# Antibody replacements at the surface of an L-dopachrome isomerase

The target was L-dopachrome isomerase from Desulfatibacillum. The site combined a helical face, where hydrophobic side chains lay among polar and acidic ones, with neighbouring loops bearing prolines and charged residues.

Target sequence: MPLIKIETNQAISEPARQGVMEKASAFVANLFGKTEQYVMVTLEPGKDMMFGATTGPTAQVTIKKIGLDAEKCSEYAKAVCDFLQQELDVPPDRVFAAFEDVNPKQLGWNGKTFG

Starting antibody Fv: VH: QVQLQQSGAELSKPGASVKMSCKASGYDFAYYAMHWIKQRPGQGLEWIGYIRPYDDEIEYNQNFKDKATLTADKSSSTAYMELSSLTSEDSAVYYCARGQLNFKYWGQGTTLTVSS VL: DIQLTQSPSSLAVSAGDNVTMSCKSSQSLLDDAGVFNYLAWYQQKPGQSPKLLIYWASSRYSGVPDRFTGSGSGTDFTLTISRVQVEDLAIYYCHQSGDGTTFGGGTKLEIK

Computed backbone of the complex, before any changes:
Amino acid sequence: MPLIKIETNQAISEPARQGVMEKASAFVANLFGKTEQYVMVTLEPGKDMMFGATTGPTAQVTIKKIGLDAEKCSEYAKAVCDFLQQELDVPPDRVFAAFEDVNPKQLGWNGKTFG
Amino acid sequence: QVQLQQSGAELSKPGASVKMSCKASGYDFAYYAMHWIKQRPGQGLEWIGYIRPYDDEIEYNQNFKDKATLTADKSSSTAYMELSSLTSEDSAVYYCARGQLNFKYWGQGTTLTVSS
Amino acid sequence: DIQLTQSPSSLAVSAGDNVTMSCKSSQSLLDDAGVFNYLAWYQQKPGQSPKLLIYWASSRYSGVPDRFTGSGSGTDFTLTISRVQVEDLAIYYCHQSGDGTTFGGGTKLEIK
Repeated sequence: MPLIKIETNQAISEPARQGVMEKASAFVANLFGKTEQYVMVTLEPGKDMMFGATTGPTAQVTIKKIGLDAEKCSEYAKAVCDFLQQELDVPPDRVFAAFEDVNPKQLGWNGKTFG
Repeated sequence: QVQLQQSGAELSKPGASVKMSCKASGYDFAYYAMHWIKQRPGQGLEWIGYIRPYDDEIEYNQNFKDKATLTADKSSSTAYMELSSLTSEDSAVYYCARGQLNFKYWGQGTTLTVSS
Repeated sequence: DIQLTQSPSSLAVSAGDNVTMSCKSSQSLLDDAGVFNYLAWYQQKPGQSPKLLIYWASSRYSGVPDRFTGSGSGTDFTLTISRVQVEDLAIYYCHQSGDGTTFGGGTKLEIK
């Protein structure tokens, strides 16, 4: 049940946006050993963003997941940076990645919760 | 529209130094590392190092740390490589390339010939 | 240092053949999260700069024909070219970015 939100000041042409979302969905599924069935991707390009007092290329990624292992977040953060650099041309030192463990009783789908 | 335009062919003598350039366009030069790669005639590719213009972070292949000097000029969007104490083994094509995980963009190469 | 060994060093085939070439790494190129193999393939045609073909072991770069297929994980990687064409005459290099930057020695493909 991973949810990934990608916010960046990088421009992505409208024809390319679907391809980026598809790659992000596959990436998150692989990262957590899940199928894509319950993966949600939100892609927000072209945002007004500043990092380190400059407006150079930057991104923020938020990942929400039931049963997120905090001890693996450094590995996850590295993989997120690699993905953003490869697919969105964002330098890794200008990325924040935030990981949120979600209580299954507080995540709804199809009118029910997972818990 | 990313382009890397390298300086022209060089003919040098043993013991001299040479400085070649790689002018970048079509992207924000400061935020992406520029790599340099050597190819001797009929041989494979050998990574020399990179420079990131934003903060002048530099890394060298150990084999080149006493041979190559990397610099960058943000105002002209140009990366430079200087090779010192030239020998015949320095005769090669030298490429600049933009990347880190892989090299999507390459310059056309600068041929250096070191003749005795 | 990670070493990449490519084989064969050269091969000659007829147009329309399928070819396979190998790249072996002295260390695993799989990232700590188990998602990415830090292995790329490049094509260098005579007189030209190298061009990226495959990244992360199996992802085709934009504009690369689907007859080029990368596969493998960890230490053993393969580039397959189906229905080889005359314009595929080139040297093919593998490249790792897991620890520093290293290229394999190349595989030269000739068309009879």

HC and LC mark the antibody's heavy and light chains, numbered sequentially along each chain; residues without a chain label belong to the target. All structures and binding effects here came from computation, and none has been tested experimentally.

Initially, the LC covered the helical face around F27, D82 and F83, while the HC reached Q85, Q86 and the loops around P57, D89 and D93. Each variant was made from, and compared with, the baseline, meaning the best design up to that point.

## LC D32F

LC D32F left predicted binding essentially unchanged. This CDR-L1 aspartate lay against E75, and phenylalanine did the same. Removing an acid beside a glutamate might have been expected to help, but the variant also lost hydrogen bonds elsewhere, from HC Y32 to Q10 and from HC Q100 to Q85. It was not kept.

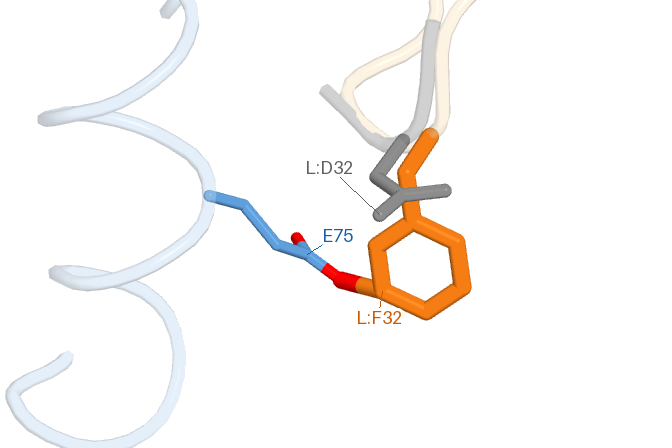
LC D32F beside E75, with the old side chain gray, the new one orange and target residues blue. Dashes in these pictures mark polar contacts in a single prediction; the description keeps to bonds found in a majority of the models.

## LC D32Y

With LC D32Y, computed binding again stayed about level. Tyrosine rested against E75 without its hydroxyl adding a hydrogen bond. Neither aromatic ring offered an advantage over aspartate, suggesting that extra bulk here earned little. The baseline stayed the same.

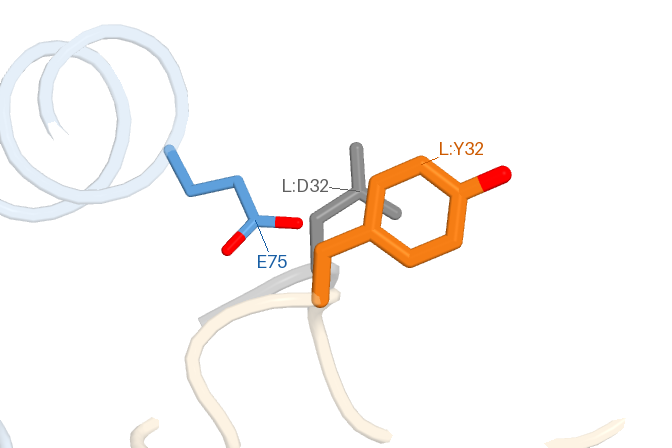
LC D32Y shown with target residue E75.

## HC Y32D

Predicted affinity was far lower with HC Y32D. The CDR-H1 tyrosine had nestled against P57, D89 and P91 while hydrogen-bonding to Q10 and the D89 backbone. The variant could not be placed reliably on the target, so its contacts were uncertain. A short acid probably could neither cover the prolines nor sit comfortably near D89. Tyrosine was retained.

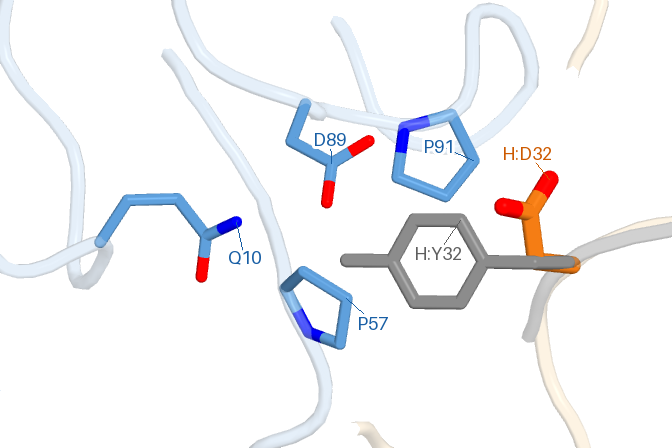
HC Y32D laid onto the earlier design's pose, with Q10, P57, D89 and P91.

## LC F36S

LC F36S made little difference to predicted binding. The CDR-L1 phenylalanine had touched F27, A79, D82 and F83, whereas serine made no consistent target contact. The hydrogen bond from HC Q100 to Q85 disappeared too. These losses did not explain the neutral result, a reminder that a well-surrounded ring need not be indispensable. The replacement was not adopted.

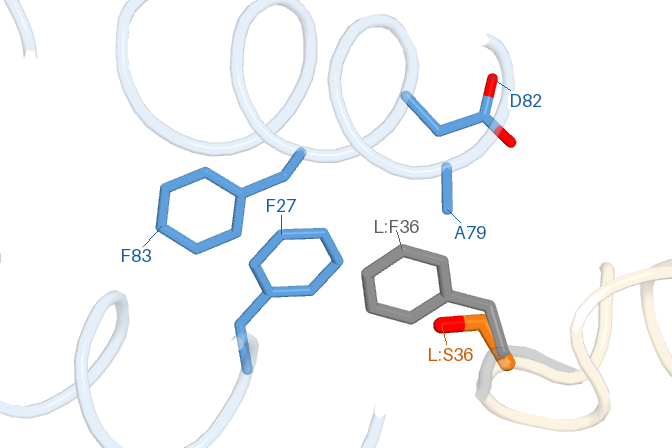
LC F36S with F27, A79, D82 and F83.

## HC Q100K/LC D32R

The modelled interaction got stronger with HC Q100K/LC D32R, and the pair entered the baseline. In CDR-H3, lysine stayed against Q85 but gave up the glutamine's hydrogen bond. In CDR-L1, arginine took over the contact with E75.

Neither formed a salt bridge. Both made the antibody more positive opposite an acid-rich surface, so longer-range attraction was a plausible explanation. Because they arrived together, neither could be credited alone.

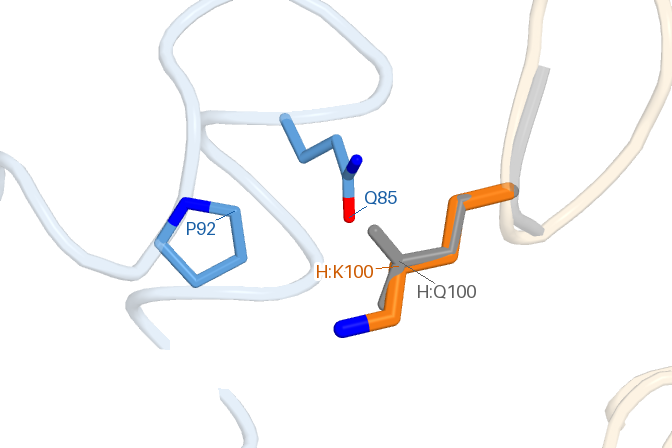
HC Q100K with Q85 and P92.

## LC W56Q

Computed binding went down with LC W56Q. The CDR-L2 tryptophan had spread across D82, F83 and Q86, while glutamine found no lasting contact. The broad indole ring probably provided coverage of the helix that a narrow, flexible amide could not. Tryptophan stayed.

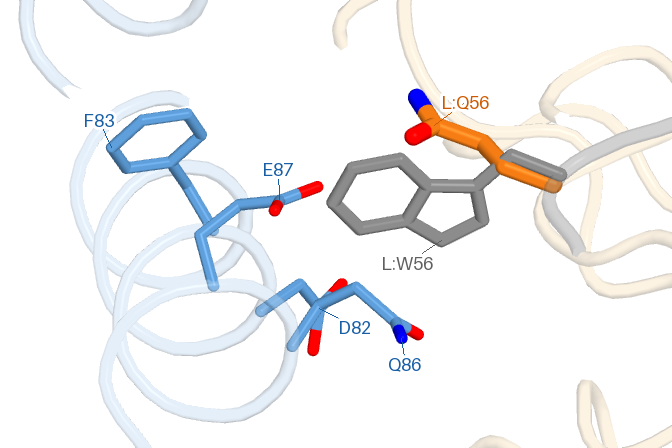
LC W56Q with D82, F83, Q86 and E87.

## HC N102T

HC N102T improved predicted binding and was carried forward. Asparagine at this CDR-H3 position had hydrogen-bonded to Q86; threonine kept a hydrogen bond and also fitted closely against that residue. Nearby, HC K104 gained side-by-side contact with Q86 and a salt bridge to D89. The compact, branched threonine may have helped the loop settle, extending the benefit beyond the replaced residue.

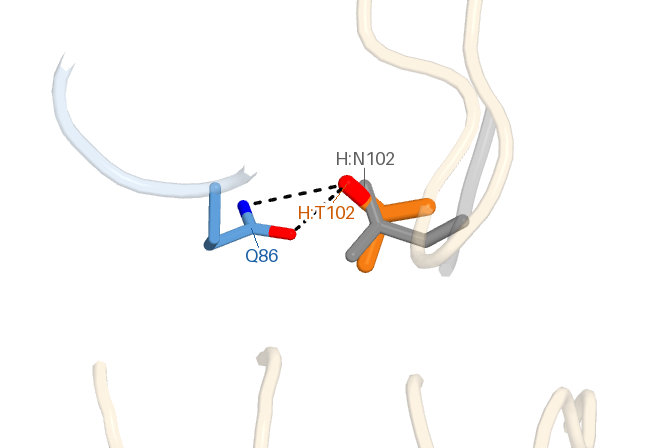
HC N102T next to Q86.

## LC V35S

Predicted affinity was lower for LC V35S. Valine in CDR-L1 had leaned on F27, N30 and L31, and serine exchanged those contacts for a backbone hydrogen bond with N30. An unfavourable approach between LC D31 and D82 also disappeared. Those compensations apparently fell short of the value of nonpolar contact with this patch, and valine remained.

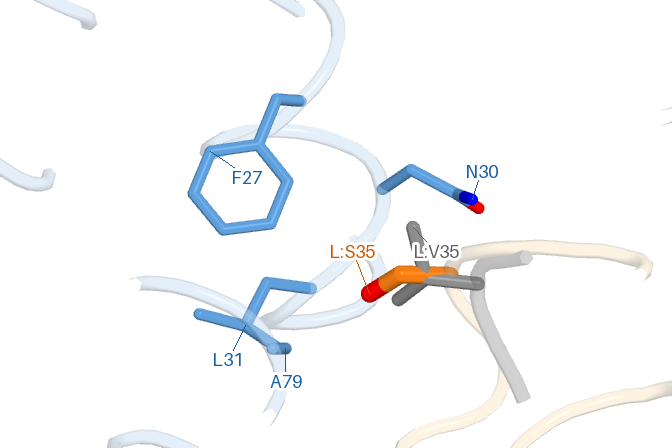
LC V35S with F27, N30, L31 and A79.

## HC Y31F

The modelled interaction was about as strong with HC Y31F as without it. In the current baseline, this CDR-H1 tyrosine hydrogen-bonded to T54 and lay along G56, P57 and R94. Phenylalanine lost the hydrogen bond but touched all of those residues, suggesting that the ring mattered more than the hydroxyl. The baseline kept tyrosine.

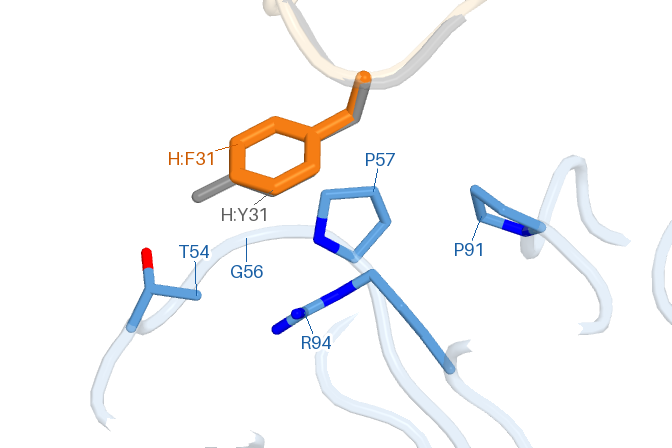
HC Y31F with T54, G56, P57, P91 and R94.

## HC L101T

HC L101T reduced predicted binding and was discarded. The CDR-H3 leucine had rested against D82 and Q85. Threonine instead hydrogen-bonded to Q86, while neighbouring HC T102 lost its snug fit against that residue. Leucine's longer hydrocarbon side chain probably filled the space better: even polar target residues offer carbon surfaces for nonpolar contact.

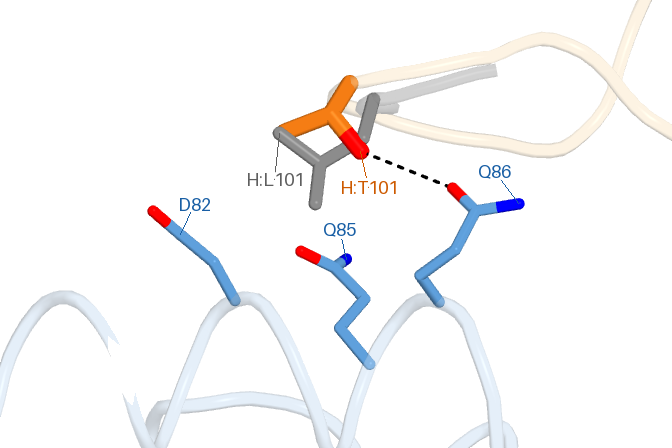
HC L101T with D82, Q85 and Q86.

## HC Y32D/LC R32L

Computed binding fell steeply with HC Y32D/LC R32L, and neither replacement was kept. The aspartate lost the tyrosine's hydrogen bonds and proline contacts, and put a negative charge near D89. HC D28 came against P57, while HC D55 approached the similarly charged D93. On the LC, leucine sat against E75, which arginine had only grazed in this baseline.

HC Y32D had already caused a large predicted loss alone, making it the likelier cause. The leucine's own effect remained unresolved.

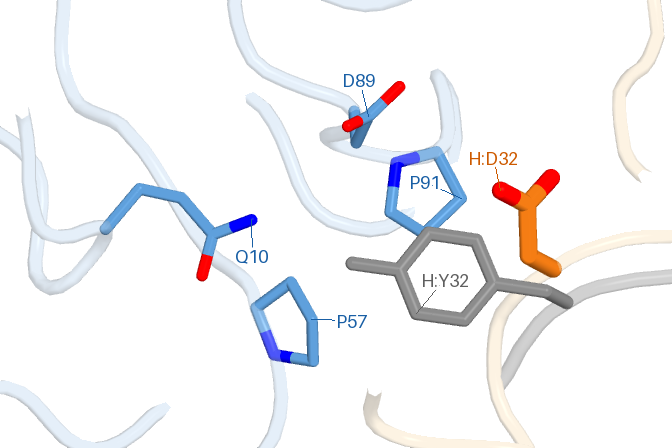
HC Y32D with Q10, P57, D89 and P91.

## HC Y31D

With HC Y31D, predicted affinity was much lower. Aspartate lost the tyrosine's hold on T54 and R94 and only brushed G56, P57 and P91. Other contacts vanished as well: HC Y32 with P91, HC L101 with Q85, and HC T102 with Q86. Since phenylalanine had been tolerated, an aromatic ring here probably helped seat the HC, although the added charge may also have hurt. The baseline was unchanged.

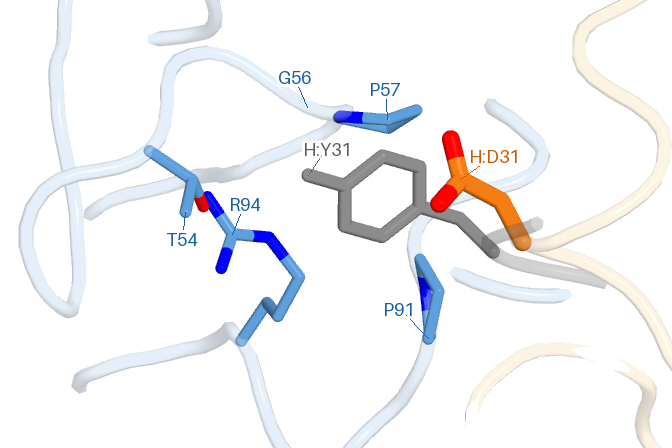
HC Y31D with T54, G56, P57, P91 and R94.

## HC D55R

The modelled interaction grew stronger with HC D55R, which joined the baseline. This CDR-H2 aspartate had made no stable target contact. Arginine reached D93, lying against it and forming a salt bridge. Adjacent HC Y54 also gained contact with D93 and R94, including a hydrogen bond to R94. Exchanging an acid for a long, basic side chain plausibly let the loop engage this part of the target.

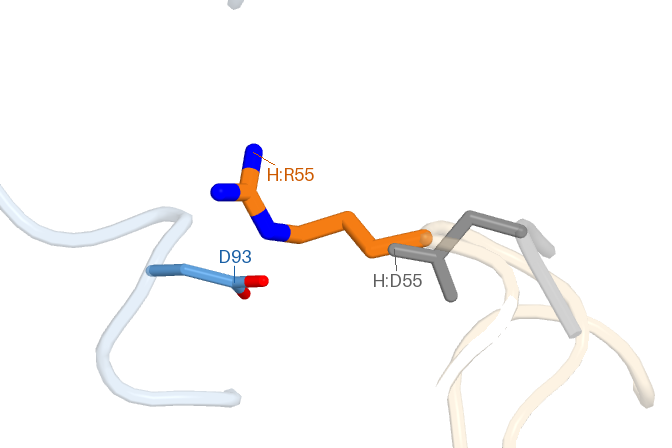
HC D55R beside D93.

## LC R32N

Predicted binding was effectively unchanged by LC R32N, so arginine stayed. Both side chains touched E75. A positive charge therefore seemed unnecessary here, consistent with the position's tolerance of aromatic residues. This hinted that HC Q100K mattered in the earlier pair, though that replacement was never tested alone.

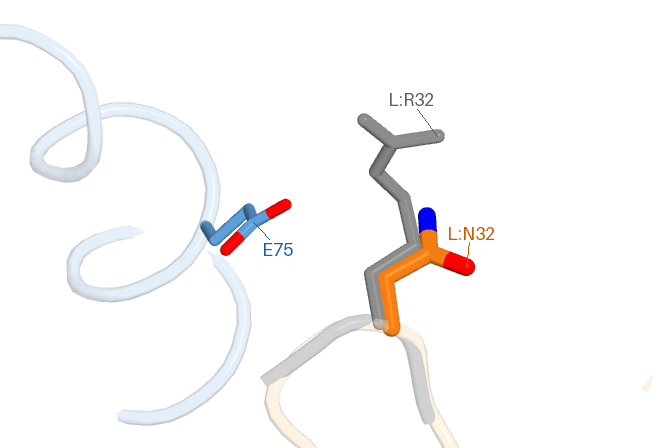
LC R32N beside E75.

## The final design

The best design combined HC D55R/Q100K/N102T with LC D32R. Its predicted binding was far stronger than that of the starting antibody, and its interface was modelled with confidence.

Final sequence: VH: QVQLQQSGAELSKPGASVKMSCKASGYDFAYYAMHWIKQRPGQGLEWIGYIRPYRDEIEYNQNFKDKATLTADKSSSTAYMELSSLTSEDSAVYYCARGKLTFKYWGQGTTLTVSS VL: DIQLTQSPSSLAVSAGDNVTMSCKSSQSLLDRAGVFNYLAWYQQKPGQSPKLLIYWASSRYSGVPDRFTGSGSGTDFTLTISRVQVEDLAIYYCHQSGDGTTFGGGTKLEIK

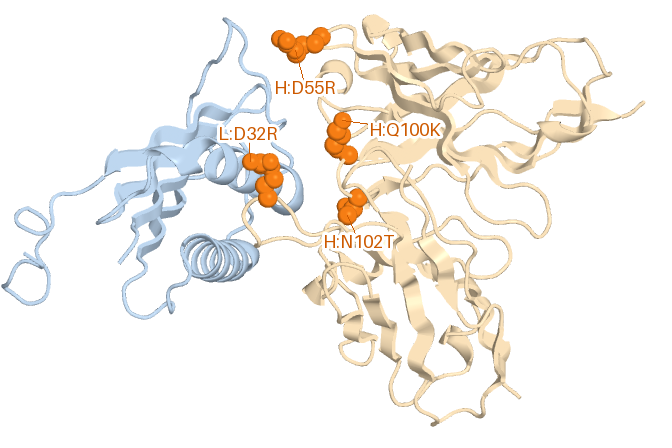
The final complex, with the target pale blue, the antibody pale orange and side chains differing from the start as orange spheres.

## What the predictions favored

The target's loops around P57 and P91 favored aromatic side chains: tyrosine at HC 32, and tyrosine or phenylalanine at HC 31. The helical face favored tryptophan at LC 56, nonpolar valine at LC 35, leucine at HC 101, and threonine at HC 102 against Q86. LC 32 was permissive, and LC 36 tolerated serine.

Acidic target residues favored basic partners, with HC R52 and HC R55 meeting D93, and HC R98 and HC K104 meeting D89. Of these, only HC 55 was varied directly. Like-charge approaches persisted between HC E57 and D93 and between LC D31 and D82, but neither antibody residue was replaced.

Above all, the predictions argued against aspartate at HC 31 or HC 32, and against trading the nonpolar contacts of LC V35, LC W56 or HC L101 for smaller polar side chains, even when a new hydrogen bond appeared.